# Interface edits in a nanobody designed against a DUF1033 protein

Target, a DUF1033 domain-containing protein from Staphylococcaceae: MFKVVLLTADYEGWWFFSDWQEHVQVTINCESYKEMELQYIKMCKLLDQKYKVKQTGKYGITSFYNTCDIRYCDDCDDDVQIYHTPLMLIDGKLCEEHVKYLNFLK

Starting nanobody, numbered sequentially along the chain: DVQLVESGGGLVQAGGSLRLSCAASGFTFSKRRMYWGRQAPGKGREWVSGINEKGDSTYYADSVKGRFTISRDNAKNTLYLQMNNLKPEDTALYYCARNPPIPSPNGYWGQGTQVTVSS

Backbone model:
Amino acid sequence: MFKVVLLTADYEGWWFFSDWQEHVQVTINCESYKEMELQYIKMCKLLDQKYKVKQTGKYGITSFYNTCDIRYCDDCDDDVQIYHTPLMLIDGKLCEEHVKYLNFLK
Amino acid sequence: DVQLVESGGGLVQAGGSLRLSCAASGFTFSKRRMYWGRQAPGKGREWVSGINEKGDSTYYADSVKGRFTISRDNAKNTLYLQMNNLKPEDTALYYCARNPPIPSPNGYWGQGTQVTVSS
């Protein structure tokens, strides 16, 4: 099954820690790899318009944020940066081919 | 005051091993995700490994996967990086970081510990 998800968390989504499902804000179910790529590109374009900072990590995954988007974390007793990271998933596993979006942006 | 103090670096021959330590203070270590990064001379900063609060979810850069092992001891407020089968391209200044993993008002990077791998 092909999915595009948007993670909104206090870590960039490329870390893909085991609690990642708790941070999913949007899920787009897709019927093909090509549809998944199109939805991923659309989501990245929307995020690029909304957030000033983007950073690329493992598998070409891009995380988007504004430096002013800070949330107080009671458990941490500290402020944390909020990141928005679109991810492509195939059968619940992180896709290792996000580099295609970066080439499109450049 | 948040402090992260790296140690355990040094000069080692290729194929050797080192164990890095990061002593943490000034925050609740057991509730923070932790990371190792490195910077080689003339290159940008590179993330090496990350670990969740409990230590049961880990991340490794492809260049170090299978050779490096991240771990933590929450009772000692200490983060570790076991580095095996070291290569000259692993030569870098290594530093730990707490969540968030980038330089920011809420992030902290120590001075780091130097690892030099000779051929």
């Amino acid at each position: 099954m092909f999915k595009v998800v948007l993670l909104t968390a206090d870590y960039e989504g490329w870390w893909f820690f085991s609690d990642w499902q708790e941070h999913v804000q949007v899920t787009i179910n897709c019927e093909s790899y090509k549809e998944m790529e199109l939805q991923y590109i659309k989501m990245c374009k929307l995020l690029d318009q909304k957030y000033k900072v983007k950073q690329t990590g493992k598998y070409g995954i891009t995380s988007f944020y504004n430096t002013c988007d800070i949330r107080y974390c009671d458990d941490c007793d500290d402020d944390v940066q909020i990141y928005h990271t679109p991810l492509m998933l195939i059968d619940g596993k992180l896709c290792e081919e996000h580099v295609k979006y970066l080439n499109f942006l450049k | 005051d948040v402090q992260l103090v790296e140690s355990g670096g040094g000069l080692v021959q290729a194929g050797g091993s080192l164990r890095l330590s990061c002593a943490a203070s000034g925050f609740t270590f057991s509730k923070r995700r932790m990371y190792w990064g490195r910077q080689a001379p003339g290159k940008g900063r590179e993330w090496v490994s990350g670990i969740n609060e409990k230590g049961d979810s880990t991340y490794y850069a492809d260049s170090v996967k299978g050779r490096f092992t991240i771990s933590r001891d929450n009772a000692k407020n200490t983060l570790y990086l076991q580095m095996n089968n070291l290569k000259p391209e692993d030569t870098a200044l290594y530093y730990c970081a707490r969540n968030p993993p980038i330089p920011s008002p809420n992030g902290y990077w120590g001075q780091g510990t130097q690892v030099t791998v000779s051929s």

Nothing was measured in the laboratory; every structure and outcome came from computational prediction.

## Contacts across the CDR loops

The first mutant, with N52S in CDR2 and P101I in CDR3, ranked higher than the starting design and became the baseline. Ser52 only grazed target Phe17, against which Asn52 had packed, while Ile101 just reached target Glu12. In CDR1, Phe27 gained contact with target Asp78 and Thr28 hydrogen-bonded to the backbone of target Cys76. These distant gains may have outweighed binder Pro100 leaving target Gln81.

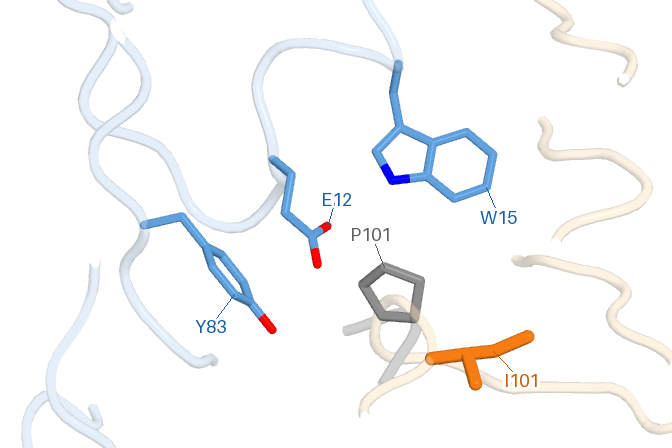
P101I near target Glu12, Trp15 and Tyr83, with the old side chain gray, the new one orange and target residues blue. Dashes in these pictures mark polar contacts in a single prediction; the description keeps to bonds found in a majority of the models.

Combining G26F and R32K in CDR1 with G50E and Y59R in CDR2 gave a mutant that scored far below the baseline. It could not be placed reliably on the target. Previously, Arg32 had formed a salt bridge with target Asp78, and Gly50 and Tyr59 had bordered target Trp15. Charges beside that aromatic ring may have been costly, but no edit was isolated.

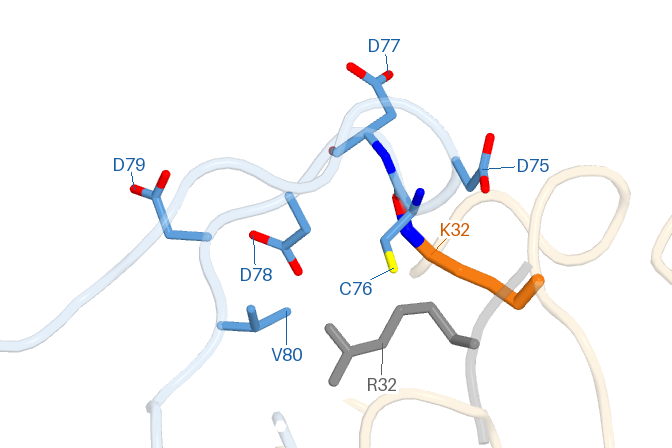
R32K beside the target stretch from Asp75 to Val80.

The reversion S52N, together with I101N, P103F and S104L in CDR3, was expected to yield a stronger binder, and all four edits were kept. Asn101 hydrogen-bonded to target Tyr65 and lay against target Tyr83. Phe103 met target Gln55 and Leu104 met target Tyr65 and Gln81, where proline and serine had made no lasting contact. Because Asn52 touched the target only lightly, the broader CDR3 surface was the likelier explanation.

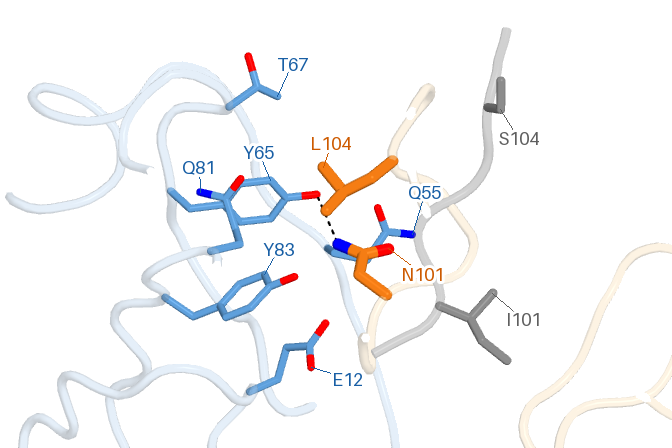
I101N and S104L with target Tyr65, Gln81 and Tyr83.

## CDR1 and the aromatic patch around target Trp15

With K31L in CDR1 and Y59W in CDR2, the design ranked far lower than the new baseline. Lys31 had rested on target Asp75 and Cys76, whereas Leu31 merely brushed Asp75. Trp59 kept the tyrosine's contacts with target Trp15 and Lys58 and added a hydrogen bond to the backbone of target Trp14. Removing a positive charge near acidic residues may have hurt, although the contacts did not explain so large a drop.

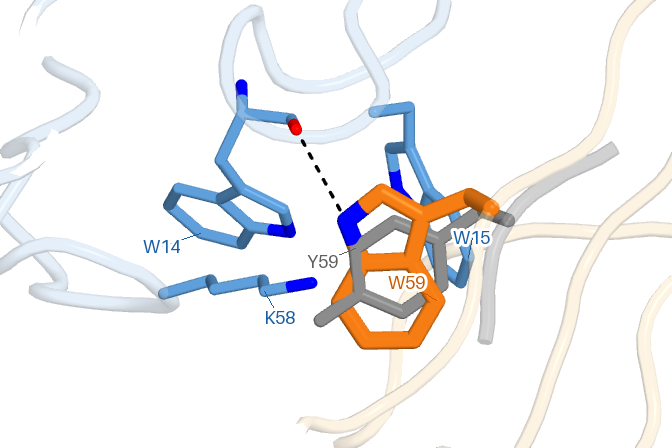
Y59W with target Trp14, Trp15 and Lys58.

The CDR1 mutant carrying T28S and R33L was expected to be a weaker binder. Ser28 retained the backbone pairing with target Cys76 and added hydrogen bonds. Leu33 still lay against target Tyr11 and Phe17 but lacked the arginine's salt bridges to target Asp10 and Asp19, suggesting that a purely nonpolar side chain served this site poorly. The backbone of binder Tyr60 also lost its hydrogen bond to target Lys58.

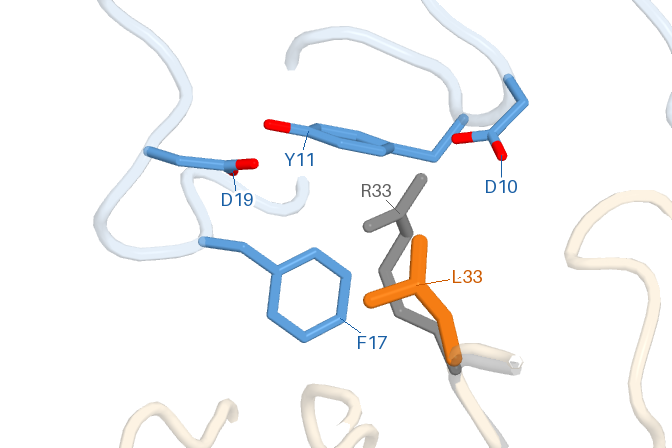
R33L among target Asp10, Tyr11, Phe17 and Asp19.

Pairing R33W with Y35I, also in CDR1, produced a mutant that scored far below the baseline. No dependable binding arrangement emerged. The edits removed both the charge facing target Asp10 and Asp19 and the ring that had leaned on target Trp15 and Phe17, and either loss could have mattered.

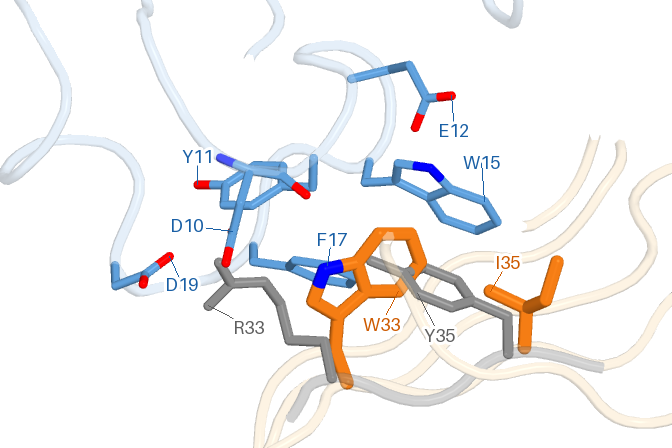
R33W and Y35I with target Asp10, Trp15, Phe17 and Asp19.

Y59W, this time accompanied by N101Q in CDR3, ranked far lower. The complex was too uncertain to assign new contacts. Both side chains had grown, which might have disturbed the fit of position 59 against target Trp15 or the hydrogen bond from position 101 to target Tyr65.

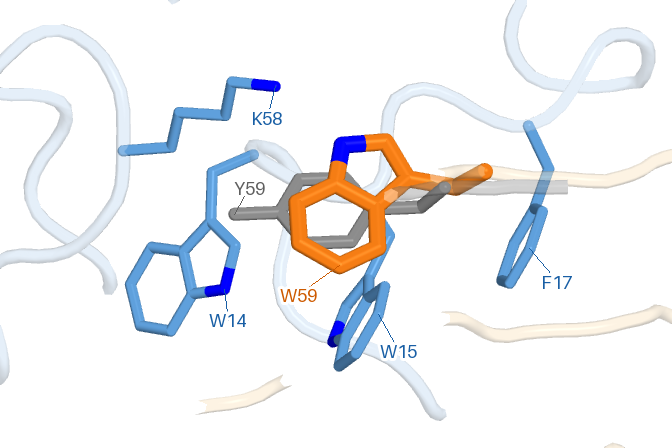
Y59W near target Trp14, Trp15, Phe17 and Lys58.

A much weaker binder was expected from R32E with Y59V, and its position on the target was unresolved. Glutamate put a negative charge where Arg32 had paired with target Asp78, plausibly causing repulsion. Valine, short and branched, probably could not cover target Trp15 and Lys58 as the tyrosine ring had.

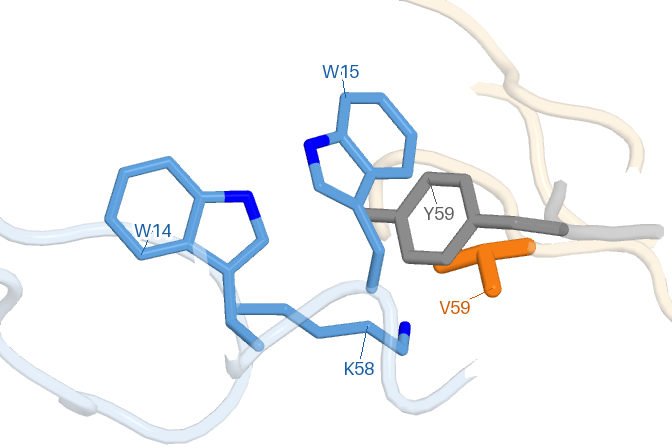
Y59V beside target Trp14, Trp15 and Lys58.

## CDR3 and the target surface from Tyr11 to Phe17

The adjacent CDR3 edits P100S and N101Q scored about level with the baseline and were not kept. Pro100 had nestled against target Tyr11, Glu12, Trp15 and Tyr83; serine retained Trp15 and hydrogen-bonded to Glu12, perhaps offsetting the lost packing. Gln101 touched target Tyr65 and Tyr83 without the former hydrogen bond, and framework Trp47 replaced binder Phe103 against target Gln55. Tolerance of N101Q here cast suspicion on Y59W in their earlier pairing.

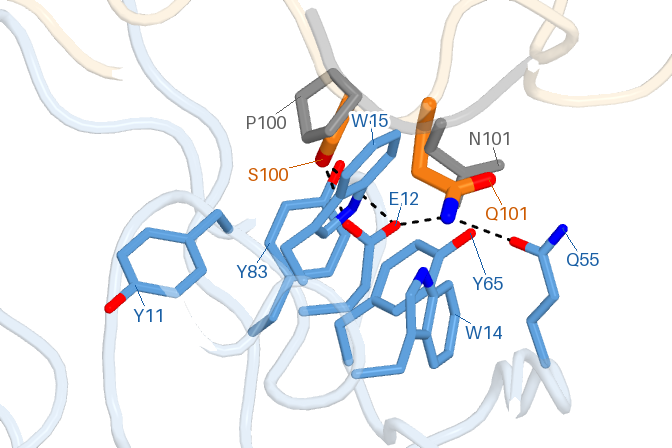
P100S and N101Q with target Glu12, Trp15, Tyr65 and Tyr83.

R32W with P100T left the ranking essentially unchanged, so the baseline stayed. Trp32 gave up the salt bridge but spread over target Cys76, Asp78 and Val80, suggesting that packing could stand in for charge. Thr100, like serine, hydrogen-bonded to target Glu12 and contacted target Trp15. Binder Asn101 gained a hydrogen bond to target Gln81, while Phe103 left target Gln55.

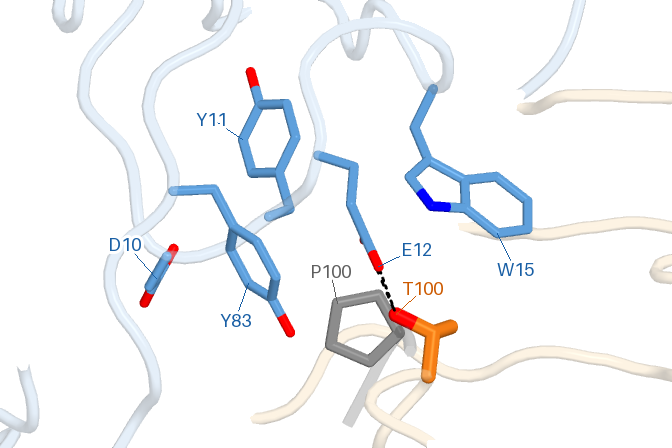
P100T among target Tyr11, Glu12, Trp15 and Tyr83.

In CDR2, G50I and I51M together ranked far lower than the baseline. Gly50 had only skimmed target Trp15 and Phe17; Ile50 pressed against Trp15, and Met51 made no persistent contact. Binder Tyr35 lost both of those rings, and Ser57 lost its hydrogen bond to the backbone of target Ser18. The glycine may therefore have left room that neighboring residues needed.

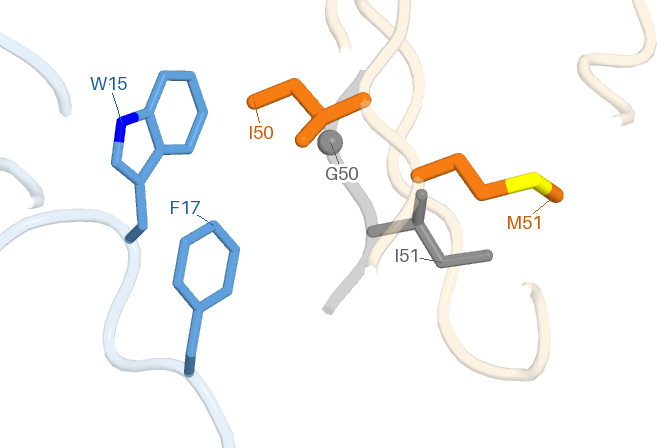
G50I and I51M beside target Trp15 and Phe17.

The mutant with R32H and P100N scored below the baseline. His32 hydrogen-bonded to the backbone of target Cys76 but no longer engaged target Asp78, as both arginine and tryptophan had. Asn100 bonded to target Glu12 and Tyr83, yet binder Asn101 lost its bond to target Tyr65 and Phe103 left target Gln55. The new polar contacts apparently did not repay those losses.

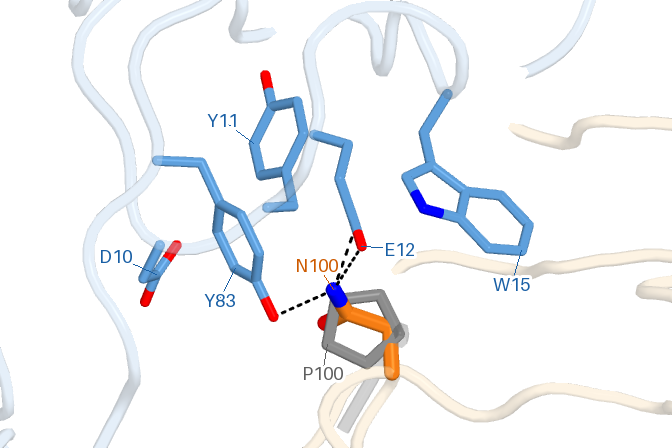
P100N with target Tyr11, Glu12, Trp15 and Tyr83.

## CDR1, its neighboring loops and the acidic target residues

R33Y in CDR1 with N101P in CDR3 was expected to give a much weaker binder. The prediction settled on no trustworthy complex. Tyrosine could not reproduce the salt bridges to target Asp10 and Asp19, while proline removed the amide that had bonded to target Tyr65 and constrained the loop backbone. This mutant alone could not separate those effects.

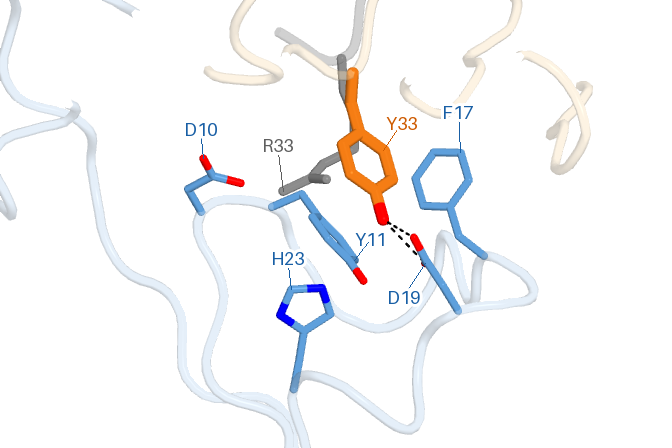
R33Y near target Asp10, Tyr11, Phe17, Asp19 and His23.

When K31R was combined with P100Y, the design scored far below the baseline. Arg31 preserved the lysine's contacts with target Asp75 and Cys76. Tyr100, however, held none of the proline's contacts, and binder Phe103 lost target Gln55. The large ring probably did not fit the space beside target Trp15 that had accepted smaller residues.

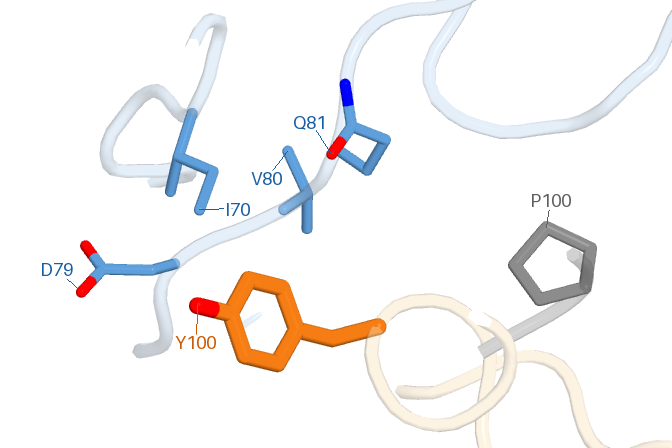
P100Y, with the old binder laid onto the new pose, near target Ile70, Asp79, Val80 and Gln81.

A mutant bearing K31I and R33K in CDR1 plus S57Y and Y59F in CDR2 ranked lower. Ile31 lost target Cys76, and Lys33 kept the salt bridge to target Asp19 but not to Asp10. Tyr57 hydrogen-bonded to the target backbone at Trp15 and Phe16 instead of Ser18, while Phe59 retained the tyrosine's packing and added target Trp14. The CDR1 losses may have outweighed the extra CDR2 contact.

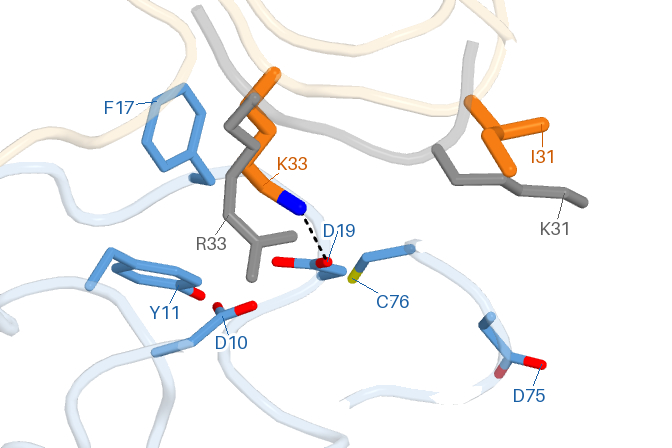
R33K and K31I with target Asp10, Asp19, Asp75 and Cys76.

R33Y, now joined by E53R in CDR2, scored above the baseline, and both edits were kept. Tyr33 maintained packing against target Tyr11 and Phe17 and hydrogen-bonded to target Asp19 and His23. Glu53 had placed a negative charge near target Asp19, whereas Arg53 formed a salt bridge with target Glu22. Binder Arg32 took over the pairing with target Asp10, although framework Tyr60 and Asp62 lost their bonds to target Lys58. The earlier drop with R33Y thus probably reflected N101P or the absence of Arg53.

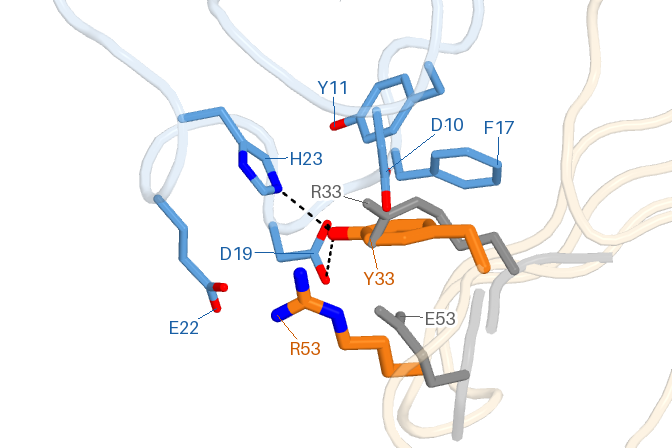
R33Y and E53R with target Asp10, Phe17, Asp19, Glu22 and His23.

## The whole interface

The best design carried R33Y, E53R, P101N, P103F and S104L relative to the start and was expected to be a much stronger binder than the starting nanobody.

Final sequence: DVQLVESGGGLVQAGGSLRLSCAASGFTFSKRYMYWGRQAPGKGREWVSGINRKGDSTYYADSVKGRFTISRDNAKNTLYLQMNNLKPEDTALYYCARNPNIFLPNGYWGQGTQVTVSS

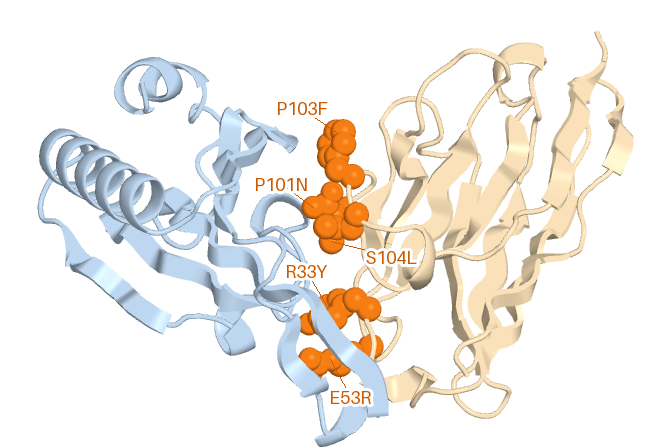
The final complex, with the target pale blue, the binder pale orange and side chains that differ from the start as orange spheres.

Against the target's acidic residues, the predictions favored positive charges and hydrogen-bond donors: binder Lys31 beside Asp75, Arg32 between Asp10 and Asp78, and Arg53 facing Glu22. Binder position 33 suited a side chain that combined packing with a polar tip, either arginine or, alongside Arg53, tyrosine. Binder Thr28 supplied backbone pairing with target Cys76.

Around target Trp15 and Phe17, the favored binder had aromatic Tyr35, Trp47 and Tyr59, glycine at position 50, and a compact proline, serine or threonine at position 100. Further along CDR3, the predictions favored Asn101 bonding to target Tyr65 and Tyr83, with nonpolar Phe103 and Leu104 covering target Gln55 and Gln81.

They disfavored designs that added bulk at binder position 50, put a large ring at 100, replaced Tyr59, left position 33 purely nonpolar or detached position 32 from target Asp78. Because every mutant combined edits, these preferences for single positions remained inferences.